Mutating a minibinder against a Fictibacillus HPr domain-containing protein

The starting design is a helical, 94-residue minibinder that rests mainly its second helix against an HPr domain-containing protein from Fictibacillus.

Target: MKNISSRSYSANGKITAAKAMSILKTAHKYKNKVFISREGMTLPAQQLASLVSFFLTLKEGESFLVIAEGRDADAFLDHLHHQFQ

Starting design: NEEEEEEERERLVKLVEKRPGGLEFLIEALIQYVNEMGGKEIDVFARKVRLLVKKYKDKRSLVEALRKALKKAKGEELRKEIKKFIEIAKKELQ

Modelled complex:
Amino acid sequence: MKNISSRSYSANGKITAAKAMSILKTAHKYKNKVFISREGMTLPAQQLASLVSFFLTLKEGESFLVIAEGRDADAFLDHLHHQFQ
Amino acid sequence: NEEEEEEERERLVKLVEKRPGGLEFLIEALIQYVNEMGGKEIDVFARKVRLLVKKYKDKRSLVEALRKALKKAKGEELRKEIKKFIEIAKKELQ
Repeated sequence: MKNISSRSYSANGKITAAKAMSILKTAHKYKNKVFISREGMTLPAQQLASLVSFFLTLKEGESFLVIAEGRDADAFLDHLHHQFQ
Repeated sequence: NEEEEEEERERLVKLVEKRPGGLEFLIEALIQYVNEMGGKEIDVFARKVRLLVKKYKDKRSLVEALRKALKKAKGEELRKEIKKFIEIAKKELQ
């Protein structure tokens, strides 16, 4: 049974490179597909170029989703959530 | 193929040149990637930075970003690679 879960975040202040890369690092630890998404744009979060382009074009205060698909989707999102607080 | 790879390289450099702080963000992301994922990922760093040395127009800003990244780099192998690219980029200022 596949699990699809997501969490919403706001770009309050600049999303640092360290925070952006925590998505990639955490996704490397878990076997699932991870995406980042906002209005009109959904990109694979496990590619460095996609993360850079997504966060460089993200507007102050804009909301975005981190979407995880797979058996470990909830565990991935819980782990990531602690890093984004 | 080679044409698709060249187009992706061009898009990345263009994006980084057009956004305030884009160069610093990319280099910091690469450093964080190598610091967290291990020394095998130095090749990913080297390929992307070599692309910047070849195609990023403002070499002075590239040198400054690499110097800042050197302070945050973990491990001697990564630091050596950053120092190498600093010297290459400085030569292109002449």

Along that helix, binder Phe25 lies among target Thr16, Ala17, Val52, Phe55 and Leu56. Binder Ala29, Gln32 and Tyr33 gather around target Met21, and binder Glu36 forms a salt bridge with target Lys25. From the first helix, binder Leu15 meets target Ser53 and Leu56.

All structures and binding effects here are computed predictions, not laboratory measurements. Each candidate carries binder mutations and is compared with the reference, the best design so far.

1. If Phe25→Lys/Tyr33→Gln were made, would binding suffer? Result: Yes, predicted binding suffers greatly. In the reference, binder Phe25 covers a largely nonpolar patch, and binder Tyr33 rests on target Met21 and Leu24. The candidate has no reliable pose, probably because polar side chains replace these rings poorly.

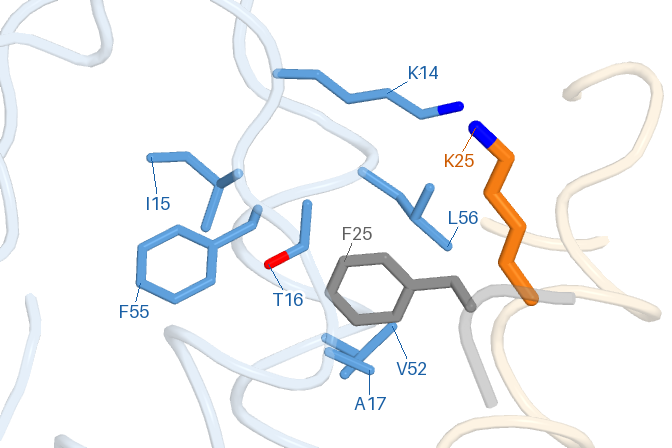
Phe25→Lys near target Ala17, Val52 and Phe55, with the old side chain gray, the new one orange and target residues blue. Throughout, dashed lines are the polar contacts of just the one model drawn; the text counts only contacts that most of the models share.

2. Verdict on Arg19→Pro/Phe25→Met? Result: Strongly detrimental in the prediction. Binder Arg19, in a loop, only grazes target Leu56 and Thr57 beforehand, and no dependable pose emerges afterward. Flexible methionine may fill the ring's space badly, or proline may distort the loop.

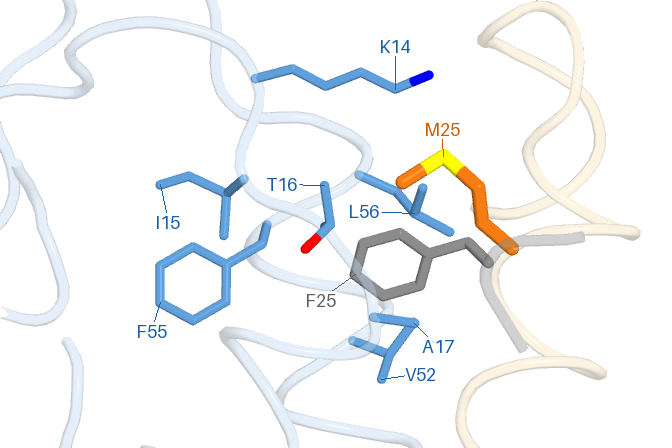
Phe25→Met beside target Val52, Phe55 and Leu56.

3. Is Leu26→His/Ala29→Val an upgrade? Result: No, a predicted downgrade. Binder His26 settles against target Val52, which the leucine only brushes. Binder Val29 meets target Ala17, Leu48 and Val52 in place of Met21. The added contact may come at the cost of burying a polar ring or crowding the helix.

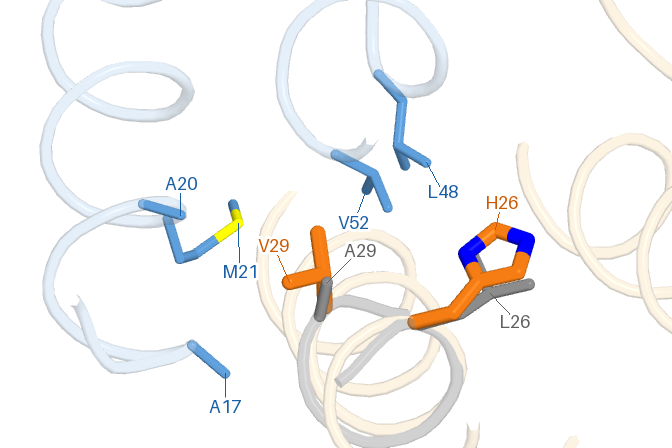
Leu26→His/Ala29→Val among target Ala17, Met21, Leu48 and Val52.

4. Is Arg19→Lys/Phe25→His affinity-enhancing, affinity-reducing or neutral? Result: Sharply affinity-reducing, as modelled. The binder cannot be placed with confidence. Lysine preserves the loop's charge, so suspicion falls on histidine, smaller and more polar than the phenylalanine lying against target Val52, Phe55 and Leu56.

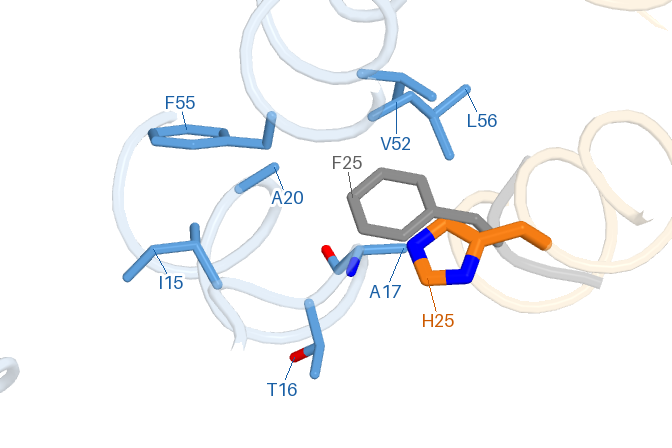
Phe25→His beside target Ala17, Val52 and Phe55.

5. Is Ala29→Gln/Gln32→Glu worth pursuing? Result: No, it is predicted to bind far worse. Both original residues touch target Met21, and binder Gln32 also reaches target Ala18. The candidate finds no convincing pose, perhaps because glutamine overfills alanine's space or the new charge sits poorly beside nonpolar groups.

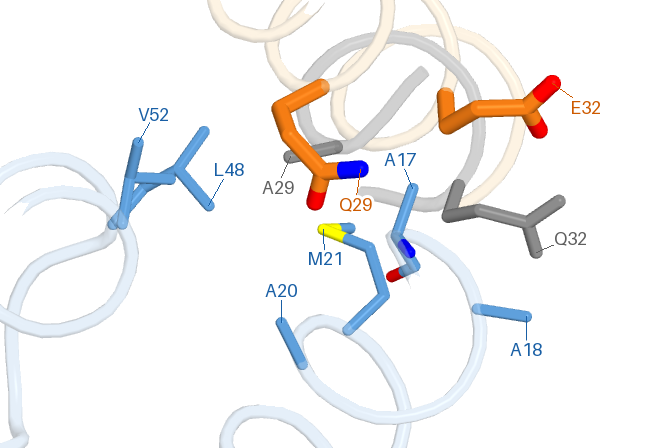
Ala29→Gln/Gln32→Glu near target Ala17, Ala18 and Met21.

6. If Phe25→Tyr/Ser61→Ala were made, would binding suffer? Result: No, predicted binding improves, and this candidate becomes the reference. Binder Tyr25 keeps the ring's contacts and adds a hydrogen bond to the backbone of target Ile15, in a loop. Binder Arg19 gains contact with target Thr57 and binder Glu28 with target Ala17, while binder Tyr33 leaves target Met21. Position 61, in the binder's fourth helix, has no stable target contact, making the tyrosine hydroxyl the likelier, though unproven, cause.

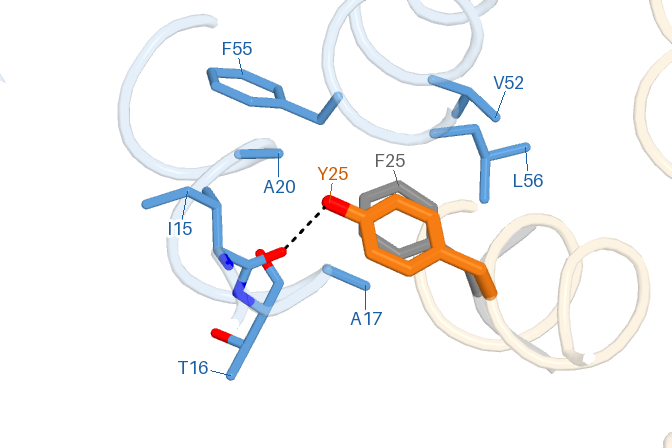
Phe25→Tyr beside target Ile15, Thr16 and Phe55.

7. Verdict on Leu12→Asp/Gln32→Leu? Result: Predicted to be highly detrimental. In the reference, Leu12 of the binder's first helix lies against target Ala49 and Val52, and binder Gln32 against target Ala18 and Met21. No trustworthy pose remains. Placing aspartate's charge on a nonpolar surface could be costly, though losing the glutamine may also matter.

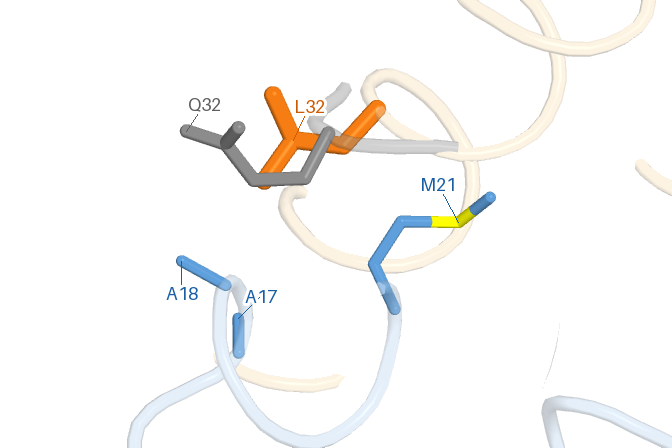
Gln32→Leu near target Ala17, Ala18 and Met21.

8. Is Tyr25→Lys/Tyr33→Leu an upgrade? Result: No, a large predicted downgrade. Binder Tyr25 supplies ring packing and a backbone hydrogen bond, while binder Tyr33 touches target Leu24 and Leu48. Without them the placement is uncertain. As in candidate 1, lysine seems ill suited to the nonpolar patch.

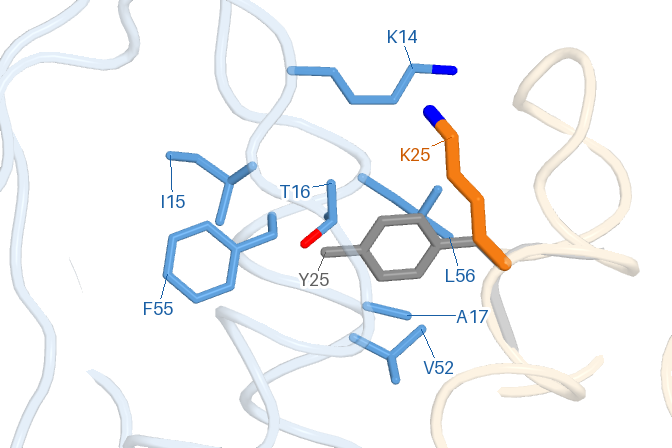
Tyr25→Lys laid onto the reference pose, near target Ile15, Val52 and Phe55.

9. How does Gly22→Trp/Glu28→Lys classify for affinity? Result: Strongly affinity-reducing, by prediction. In the reference's second helix, Gly22 skims target Leu56 and binder Glu28 rests on target Ala17. The candidate has no well-defined pose. Tryptophan may be too bulky for glycine's place, and the charge reversal could contribute.

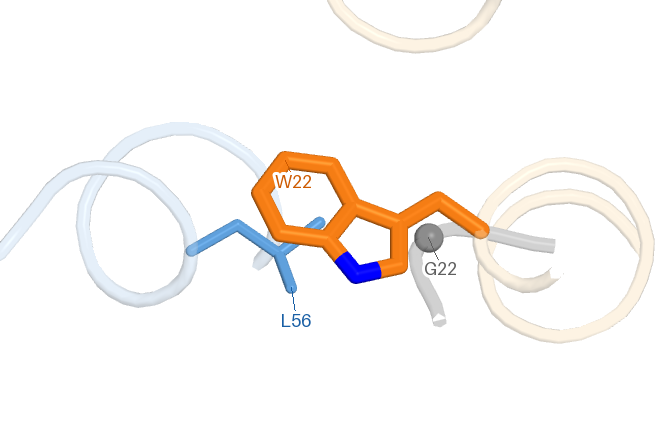
Gly22→Trp beside target Leu56.

10. Is Arg19→Gln/Val49→Ala worth pursuing? Result: Yes, it is predicted to bind better and becomes the reference. Binder Arg19 lies against target Leu56 and Thr57 and hydrogen-bonds to the Leu56 backbone, whereas glutamine only brushes them. Position 49, in the binder's third helix, makes no lasting target contact with either side chain. These contacts do not explain the gain.

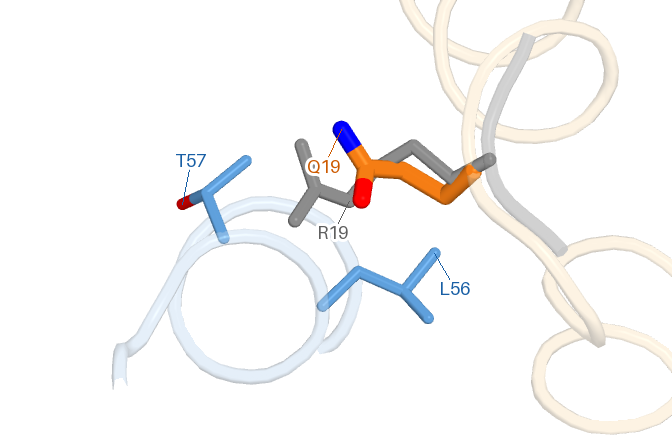
Arg19→Gln near target Leu56 and Thr57.

11. If Tyr25→Leu/Glu36→Leu were made, would binding suffer? Result: Yes, modelled binding suffers badly. In the reference, binder Tyr25 hydrogen-bonds to the backbone of target Ile15 and Thr16, and binder Glu36 pairs with target Lys25. Leucine side chains can do neither, which may explain why no reliable pose appears.

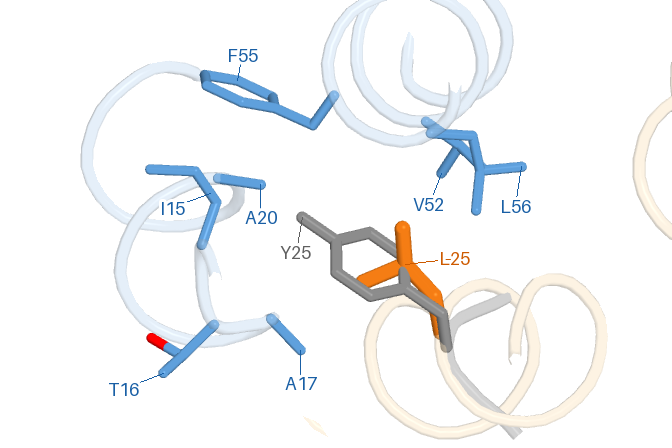
Tyr25→Leu beside target Ile15, Thr16 and Val52.

12. Verdict on Tyr33→Leu/Val44→Glu? Result: Beneficial in the prediction, so both mutations enter the reference. Binder Leu33 keeps contact with target Leu48 and exchanges target Leu24 for Met21. Binder Ala29 gains target Leu48, and binder Met37 moves from target Lys25 to Leu24. Position 44, in the binder's third helix, has no persistent target contact. Leucine may let the second helix seat more snugly, though its effect is not isolated. This also points to lysine as candidate 8's main problem.

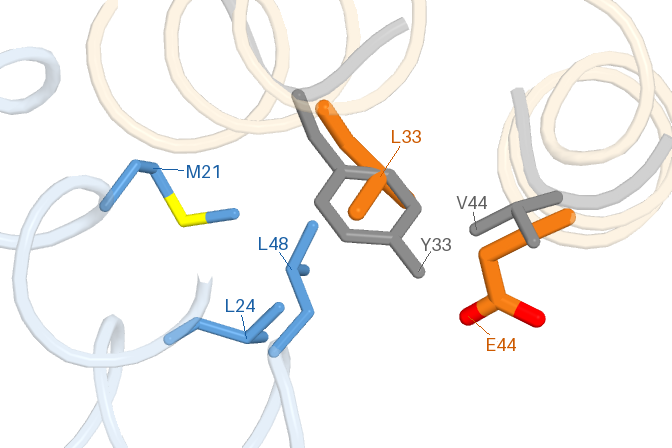
Tyr33→Leu/Val44→Glu with target Met21, Leu24 and Leu48.

13. Is Pro20→Glu/Glu36→Ile an upgrade? Result: No, a steep predicted downgrade. The salt bridge to target Lys25 disappears, the binder shifts, and its Ile36 merely grazes target Leu43. Binder Tyr25 loses its hydrogen bond to target Thr16, and binder Ala29 and Leu33 leave target Leu48. The bridge may hold the helix in register, although removing the loop proline, which has no steady target partner, could act indirectly.

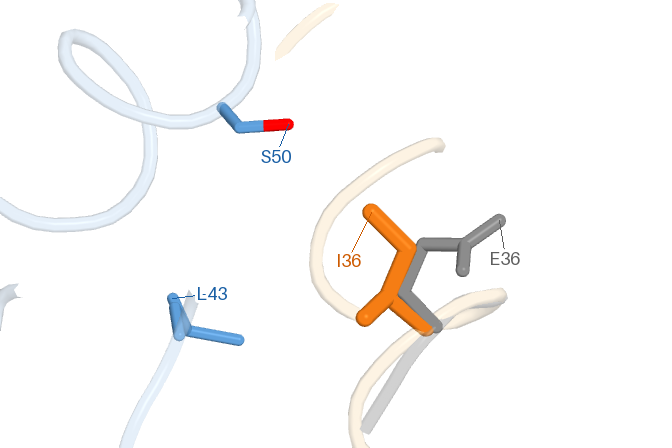
Glu36→Ile with target Leu43 and Ser50, the old binder laid onto the new pose.

14. Is Leu15→Tyr/Tyr25→Phe affinity-enhancing, affinity-reducing or neutral? Result: Computed to be greatly affinity-reducing. Binder Tyr15 keeps target Ser53 and adds Thr57, and the first helix gains contact with target Ala49 and Val52. However, binder Phe25 retains its packing without the backbone hydrogen bonds, and binder Ala29 and Leu33 lose target Leu48. The missing hydroxyl is a plausible cause, as is the extra bulk at binder position 15.

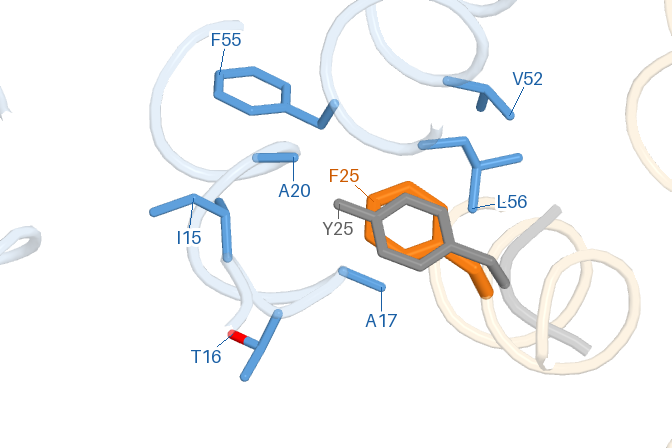
Tyr25→Phe beside target Ile15, Thr16 and Leu56.

15. Is Tyr25→Trp/Glu36→Arg worth pursuing? Result: No, it is expected to bind worse. Binder Trp25 adds contact with target Ala20 and Phe55 and hydrogen-bonds to target Ile15, but no longer to Thr16. Binder Arg36 cannot form the salt bridge with the like-charged target Lys25. Despite small gains in contact elsewhere, binder Leu26 leaves target Val52, and binder Ala29 and Leu33 leave target Leu48. The larger ring or the reversed charge may unseat the helix.

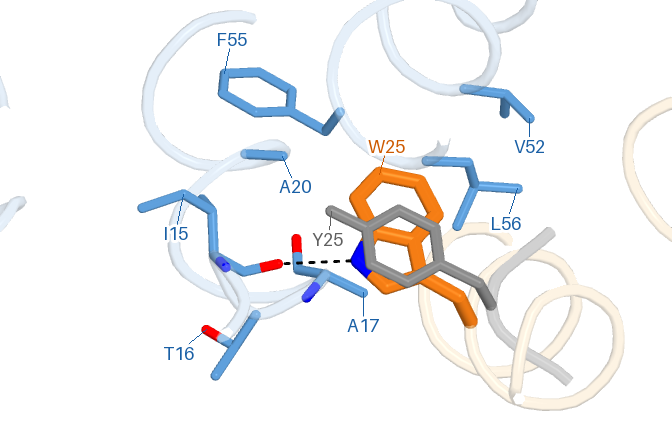
Tyr25→Trp among target Ile15, Ala20 and Phe55.

16. If Leu12→Ala/Tyr25→Asn were made, would binding suffer? Result: Yes, predicted binding suffers severely. The candidate lacks a credible pose. Binder Leu12 only skims target Ala49, Val52 and Ser53 in this reference, so the likelier cause is asparagine, which seems too short to cover the patch and reach the target backbone.

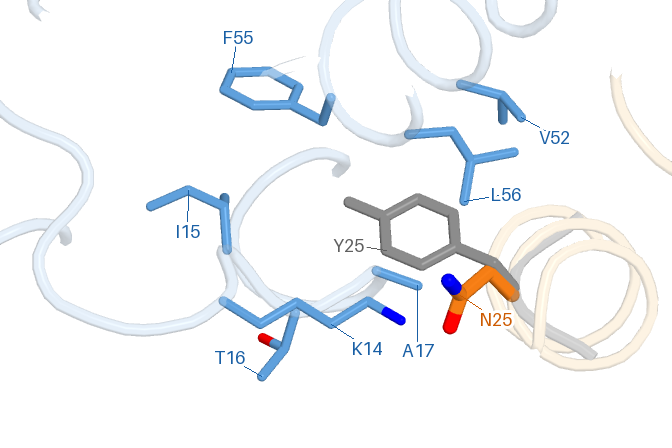
Tyr25→Asn laid onto the reference pose, near target Ile15, Thr16 and Val52.

The best design overall is candidate 12, carrying Arg19→Gln/Phe25→Tyr/Tyr33→Leu/Val44→Glu/Val49→Ala/Ser61→Ala. It is predicted to bind far better than the starting design, with a confidently modelled interface.

Final design: NEEEEEEERERLVKLVEKQPGGLEYLIEALIQLVNEMGGKEIDEFARKARLLVKKYKDKRALVEALRKALKKAKGEELRKEIKKFIEIAKKELQ

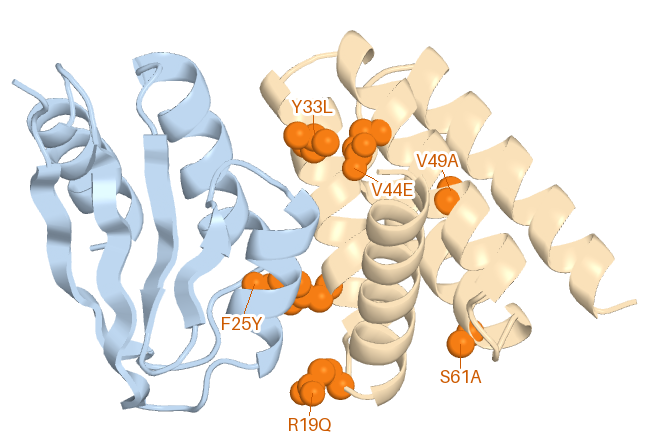
The final complex, with the target pale blue, the binder pale orange and side chains that differ from the start as orange spheres.

Because the mutations come in pairs, this target's preferences at single positions are inferences. The predictions favor an aromatic ring at binder position 25, preferably tyrosine, which covers target Val52 and Leu56 while hydrogen-bonding to the backbone of target Ile15 and Thr16. Over target Met21 and Leu48, they favor a binder face with small Ala29, nonpolar Leu30 and Leu33, and Gln32 alongside. Farther along, they favor an acidic binder residue 36 opposite target Lys25, with binder Met37 against target Leu24 and His28.

The predictions disfavor candidates with charged, small polar or nonaromatic side chains at binder position 25, added bulk at 22 or 29, aspartate at 12, or no acid at 36. Extra contacts elsewhere are not favored when they come with the loss of backbone hydrogen bonds and of packing against target Leu48.